The target is an SRPBCC family protein from Chloroflexi bacterium 13_1_40CM_4_68_4, and the sequence used may be just one domain of it. Its binding site takes in a helical stretch, a strand and a few loop residues.

Target sequence: MERIRARVLPREGSTPVLLLGAIREYASQETRNPWVVRSRRPFVLEHRSPRAEGVRYELSKDGDAVSLLIAGARARLGLAYAMTMLASARFSEHVGRVELELPTPPAQRRGRR

The binder is a 117-residue nanobody, with three variable loops (CDR1 to CDR3) on a supporting framework. Numbering runs sequentially along each chain, without an antibody numbering scheme.

Starting design and first lead: QVQLQESGGGLVQPGGSLRLSCAASGSFSRIILMGWYRQAPGKQREPVAISSLGKLEVYAEPVKGRFTISRDNAQNKVYLQMNSLKPEDTAVYYCWLFDGDLFGDSWGQGTQVTVSS

All structures and binding effects described here come from a prediction model, not from laboratory experiments.

## Serine at position 56

What does Leu56Ser do in the binder's CDR2? Predicted affinity falls sharply. Leucine rests against the target's Leu86, Ala87, Val95, Arg97 and Val98, bridging helix and strand. With serine, no reliable binding arrangement emerges, probably because a small polar group cannot fill this largely hydrophobic spot.

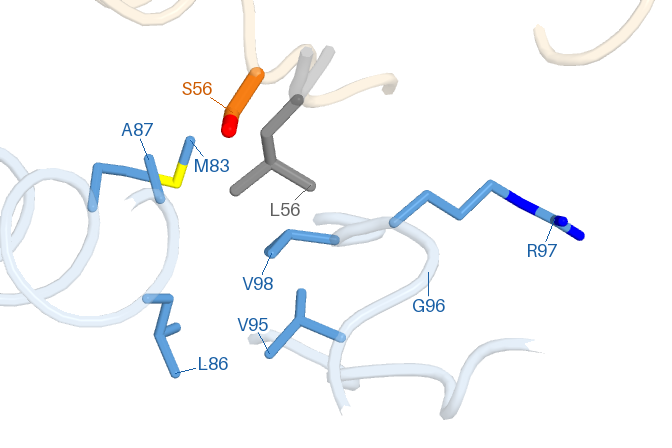
Leu56Ser near the target's Leu86, Ala87 and Val98, with the old side chain gray, the new one orange and target residues blue. Throughout, dashed lines are the polar contacts of just the one model drawn; only those that persist from model to model count as bonds in the text.

## Proline at position 96

How does Trp96Pro, at the base of CDR3, fare? The variant is expected to be a much weaker binder. Tryptophan covers the target's Ala80, while the proline version cannot be placed with confidence. Proline removes both a broad ring and a backbone NH, so the nanobody's own fold may suffer too.

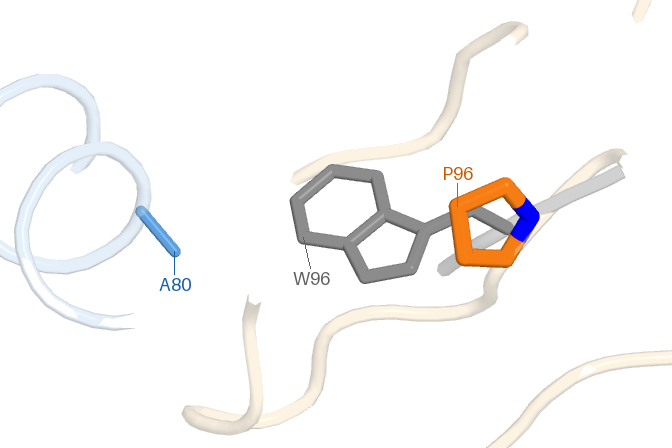
Trp96Pro beside the target's Ala80, with the variant laid onto the earlier pose.

## Isoleucine at position 56

Can Leu56Ile swap one hydrophobic isomer for another? Only with a steep fall in predicted affinity. Leucine's fit between the target's helix and strand gives way to an uncertain complex. Isoleucine branches closer to the backbone, which suggests that shape matters here as well as hydrophobicity.

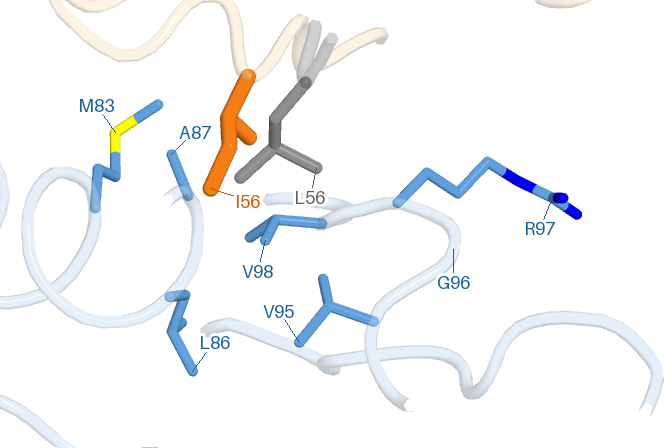
Leu56Ile with the target's Leu86, Ala87, Val95 and Val98.

## Leucine at position 52

What follows from Ser52Leu in CDR2? This design is expected to be a weaker binder. Serine only grazes the target's Ala87, whereas leucine presses on its Met83. The binder's Phe103 also gains the target's Arg51, but the binder's Leu56 loses the target's Val95 and Arg97. The added bulk may be displacing a more valuable neighbour.

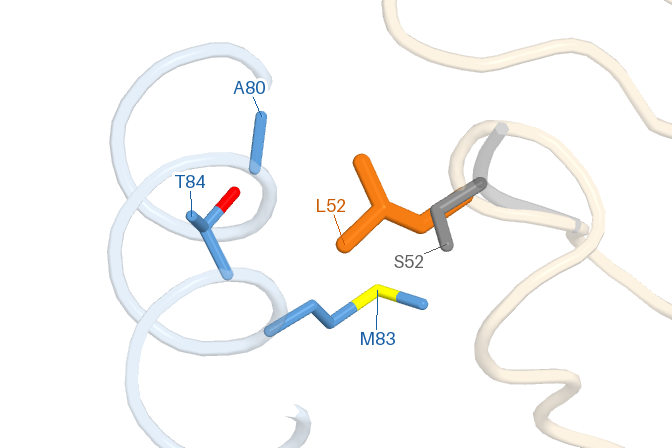
Ser52Leu near the target's Ala80, Met83 and Thr84, with the old binder laid onto the new pose.

## Alanine at position 58

What happens when Val58Ala shortens a CDR2 side chain? Predicted affinity rises greatly, and this becomes the current lead. Alanine keeps valine's partners on the target: Met83, Val98 and Leu100. In addition, the binder's Leu56 now reaches the target's Met83, and the binder's Ala60 meets the target's Leu102. A lone methyl group seems to fill the space while letting the chains settle closer.

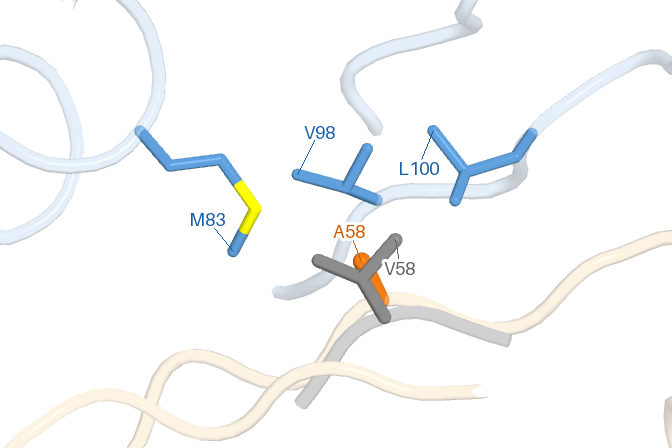
Val58Ala among the target's Met83, Val98 and Leu100.

## Phenylalanine at position 32

Does Ile32Phe in CDR1 make a difference? Predicted affinity holds about steady, and the replacement is not kept. Both side chains lean on the target's Thr84, so the ring apparently fits without adding anything useful.

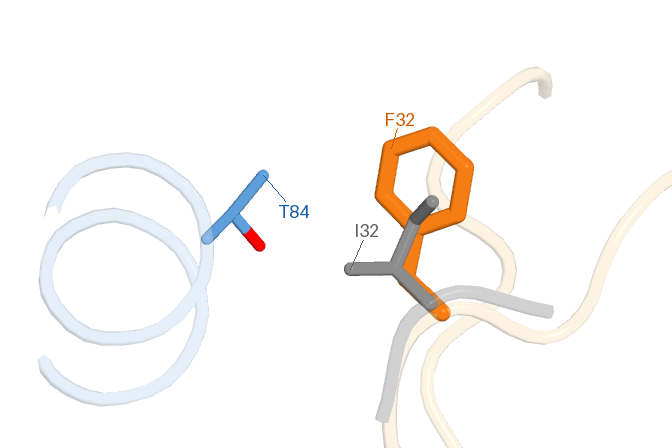
Ile32Phe next to the target's Thr84.

## Lysine at position 98

How is Phe98Lys in CDR3 received? It is expected to make a far weaker binder. Phenylalanine lies against the target's Leu77, Ala80 and Tyr81. Lysine keeps Leu77 and Ala80 but misses Tyr81, which the binder's Phe103 also loses while gaining the target's Arg51. A flexible, charged chain is probably a poor substitute for a flat ring on this nonpolar surface.

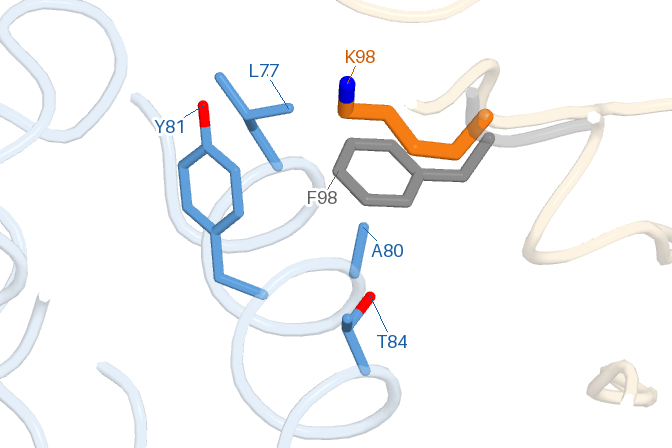
Phe98Lys facing the target's Leu77, Ala80 and Tyr81.

## Positions 56, 57 and 98

What do Leu56Ile, Glu57Ala and Phe98Ser do together? Predicted affinity drops a long way. Of leucine's partners on the target, isoleucine retains only Ala87. Alanine lacks the backbone hydrogen bond that glutamate makes with the target's Val98, and serine merely brushes the helix that phenylalanine covers. The binder's Ile50 and Trp96 also lose their hold on that helix. Leu56Ile is damaging alone in the starting design, but each replacement's share here is unknown.

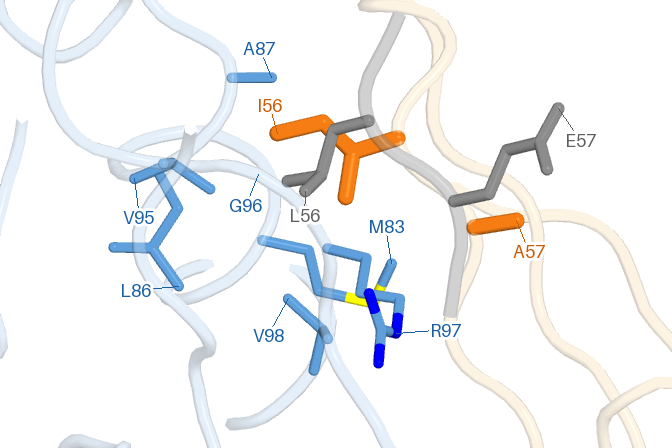
Leu56Ile and Glu57Ala near the target's Met83, Ala87 and Val98.

## Positions 33, 52 and 56

And the combination of Leu33Arg, Ser52Met and Leu56Pro? A much weaker binder is expected. In the current lead, Leu33 sits on the target's Ala80 and Met83, Ser52 skims its Ala87, and Leu56 spans its helix and strand. The variant has no dependable placement. New charge, extra bulk or a constrained backbone could each contribute, and this trial cannot separate them.

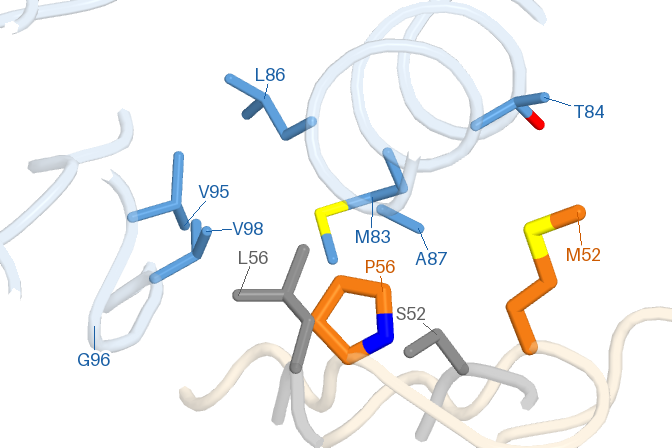
Leu56Pro and Ser52Met near the target's Met83, Leu86 and Ala87.

## Leucine at position 57

Where does Glu57Leu in CDR2 take the design? Predicted affinity rises, making this the current lead. Both residues form a backbone hydrogen bond with the target's Val98, so local contacts do not explain the gain. Farther off, the binder's Pro47 meets the target's Leu79, and the binder's Asp101 hydrogen-bonds to the target's Ser49 and Arg51, although the binder's Phe103 leaves the target's Tyr81. The effect may be indirect.

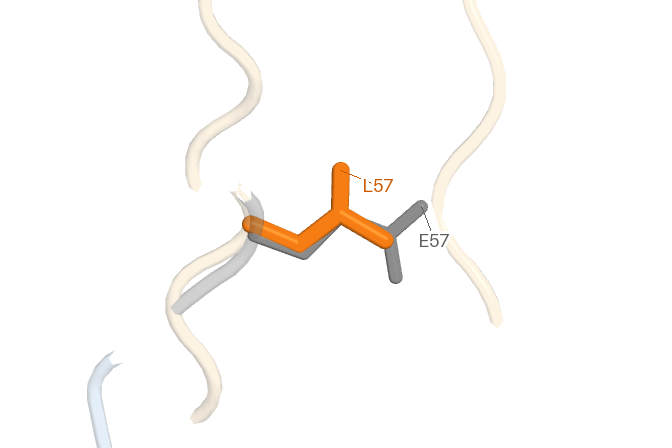
Glu57Leu, with no target residue close enough to be drawn.

## Methionine at position 59

What comes of Tyr59Met in CDR2? The result is expected to be a far weaker binder. Tyrosine's backbone hydrogen-bonds to the target's Val98 and Leu100, pairing with the strand as in a beta sheet. With methionine, the nanobody docks differently and this residue only skims the target's Leu102. The ring may help hold the binder's strand in shape.

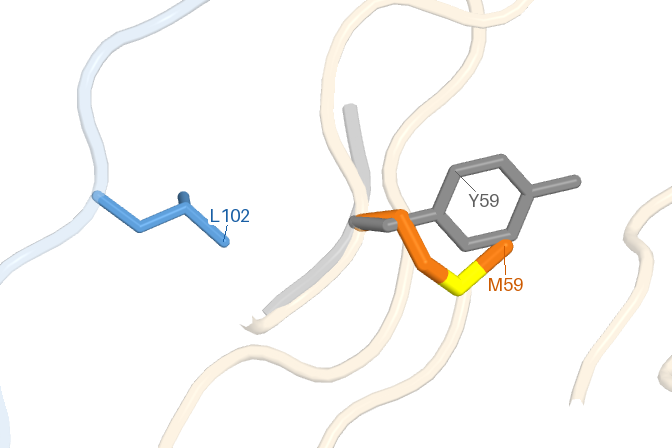
Tyr59Met near the target's Leu102, with the old binder laid onto the new pose.

## Aspartate at position 59

How about Tyr59Asp at the same spot? Predicted affinity falls heavily. The backbone bonds to the target's Val98 and Leu100 survive, but the binder's Leu56 and Ala58 lose the target's Met83, and the binder's Asp101 loses the target's Ser49. Backbone pairing alone appears insufficient, and tyrosine may also support the packing around it.

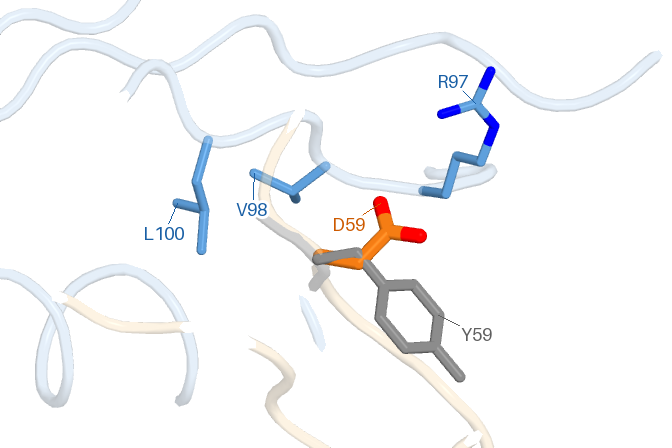
Tyr59Asp alongside the target's Arg97, Val98 and Leu100.

## Lysine at position 58

What is the effect of Ala58Lys? The expectation is a much weaker binder. Alanine nestles among the target's Met83, Val98 and Leu100, while lysine leaves the complex poorly defined. A long, charged side chain probably has neither room nor a polar partner in that hollow.

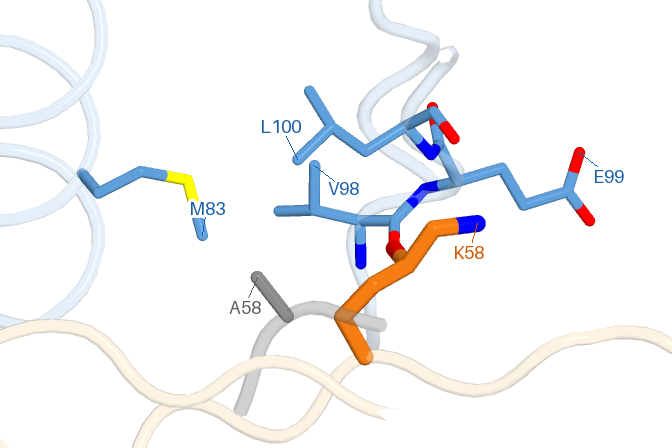
Ala58Lys with the target's Met83, Val98, Glu99 and Leu100.

## Arginine at position 33

What does Leu33Arg in CDR1 do on its own? It sends predicted affinity sharply down. Leucine's contacts with the target's Ala80 and Met83 give way to no trustworthy binding mode. Arginine is likely too long and too polar for this face of the helix.

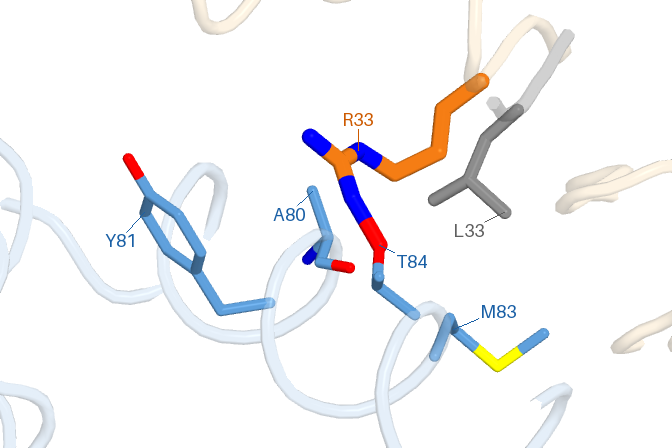
Leu33Arg near the target's Ala80, Met83 and Thr84.

## Phenylalanine at position 33

How does a nonpolar replacement, Leu33Phe, compare with the current lead? It is expected to be a much weaker binder. The ring still touches the target's Ala80 and Met83, but the binder's Ile32, Pro47 and Ile50 lose the target's Thr84, Leu79 and Met83, respectively. A new contact between the binder's Phe103 and the target's Arg51 does not compensate. The larger ring may prop the surfaces apart.

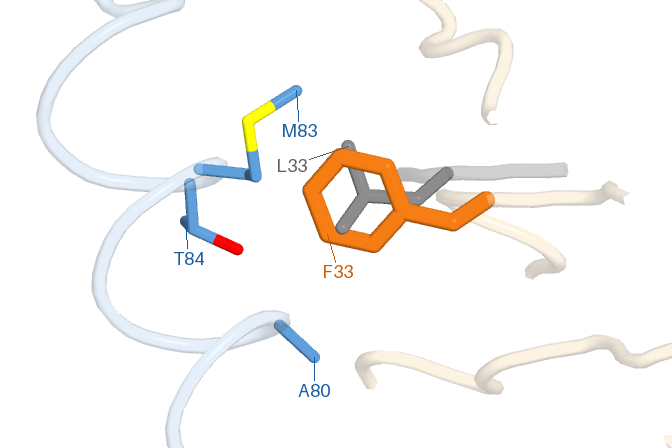
Leu33Phe against the target's Ala80, Met83 and Thr84.

## Glutamine at position 56

What does Leu56Gln bring? A large fall in predicted affinity. Leucine sits between the target's Met83, Leu86 and Ala87 on one side and Val95, Arg97 and Val98 on the other, whereas the glutamine variant has no convincing placement. Its size is similar, but burying its polar amide there is probably costly.

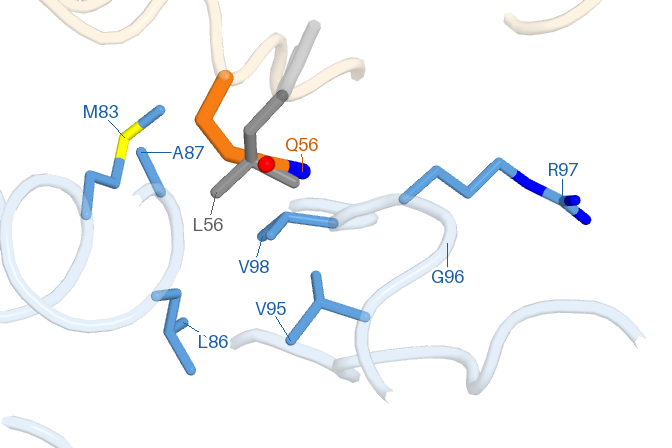
Leu56Gln with the target's Met83, Leu86, Val95 and Val98.

## Glycine at position 58

What if Ala58Gly removes the side chain altogether? Predicted affinity falls steeply. Alanine's packing against the target's Met83, Val98 and Leu100 is lost, and in a different docking arrangement glycine only brushes the target's Leu100 and Leu102. The methyl group likely both fills the hollow and steadies the backbone.

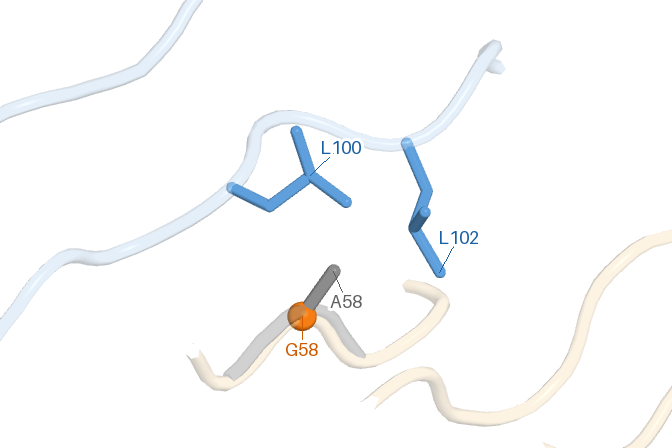
Ala58Gly near the target's Leu100 and Leu102, with the old binder laid onto the new pose.

## Positions 54, 100 and 105

How do Gly54Thr in CDR2 and Gly100Pro and Asp105Glu in CDR3 perform together? The variant is expected to be a stronger binder and becomes the current lead.

Threonine hydrogen-bonds to the backbone of the target's Ala87, where glycine has no lasting contact. At position 100, a faint touch on the target's Tyr81 gives way to a bond from proline's backbone to the target's Arg51. Glutamate keeps aspartate's contact with the target's Leu77 and, perhaps through its longer reach, adds a salt bridge to the target's Arg76.

The binder's Pro47 also gains the target's Met1, while the binder's Asp101 gives up hydrogen bonds to the target's Ser49, Arg51 and Tyr81. Replacing glycines may stiffen the loops, but no single replacement can be credited.

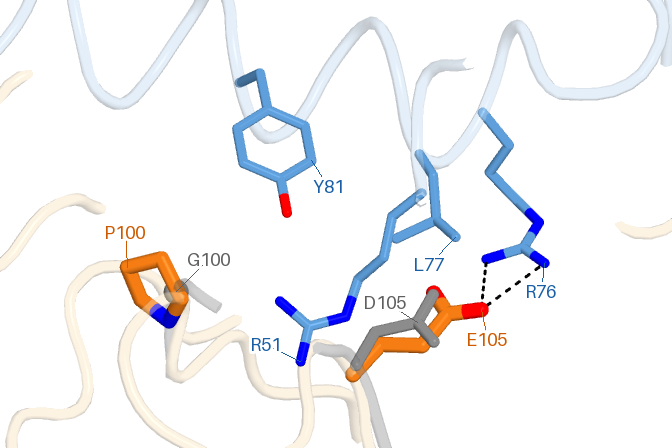
Asp105Glu and Gly100Pro with the target's Arg51, Arg76, Leu77 and Tyr81.

## Histidine at position 58

What results from Ala58His? Predicted affinity falls markedly. Histidine hydrogen-bonds to the backbone of the target's Val98 and Leu100 and leans on its Glu99 and Leu100, but lacks alanine's contact with its Met83. The nanobody shifts, and its framework residues Tyr37, Glu46 and Pro47 lose the target's Arg76, Leu102 and Met1, respectively. The ring seems too big for the hollow, despite its new bonds.

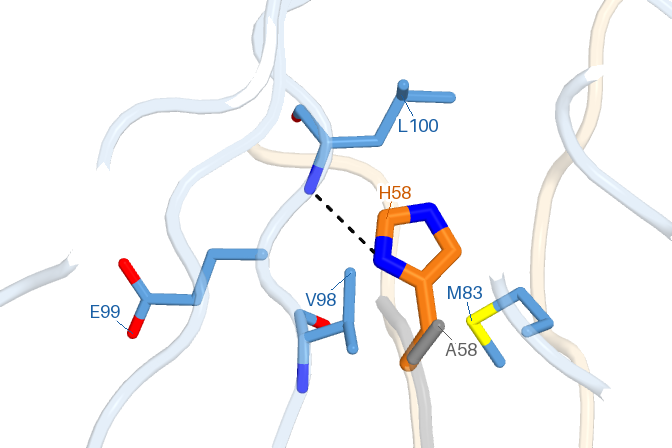
Ala58His beside the target's Met83, Val98, Glu99 and Leu100.

## What this target wants

The best design overall carries Gly54Thr, Glu57Leu, Val58Ala, Gly100Pro and Asp105Glu. Its interface is modelled with confidence, and it is expected to be a much stronger binder than the starting design.

Final sequence: QVQLQESGGGLVQPGGSLRLSCAASGSFSRIILMGWYRQAPGKQREPVAISSLTKLLAYAEPVKGRFTISRDNAQNKVYLQMNSLKPEDTAVYYCWLFDPDLFGESWGQGTQVTVSS

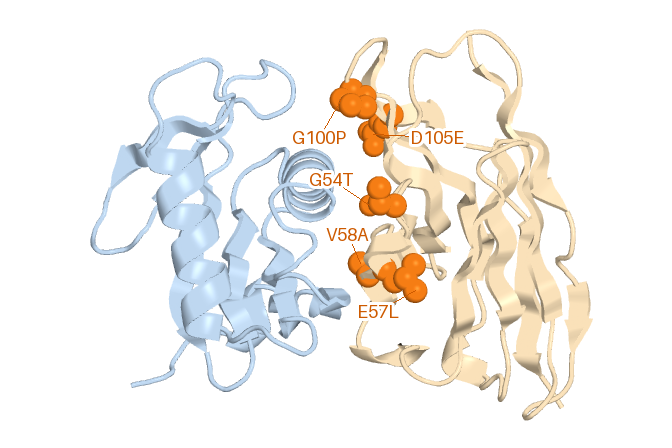
The whole final complex, with the target pale blue, the binder pale orange and side chains that differ from the start as orange spheres.

The predictions favor a binder whose CDR2 backbone pairs with the target's strand at Val98 and Leu100, with closely fitted nonpolar side chains between that strand and the helix. On the binder, this means leucine at 56, alanine at 58 and tyrosine at 59, with leucine preferred over glutamate at 57. Along the target's helix, from Leu77 to Met83, they favor the binder's Leu33, Trp96 and Phe98, while position 32 accepts either isoleucine or phenylalanine.

Around this core, the binder's Thr54, Pro100 and Glu105 are favored as a set, making polar contacts with the target's Ala87, Arg51 and Arg76. The predictions argue against polar or charged replacements at the binder's positions 33, 56, 58 and 98, extra bulk at 33, 52 and 58, isoleucine at 56, glycine at 58, and giving up the aromatic rings at 59 and 96.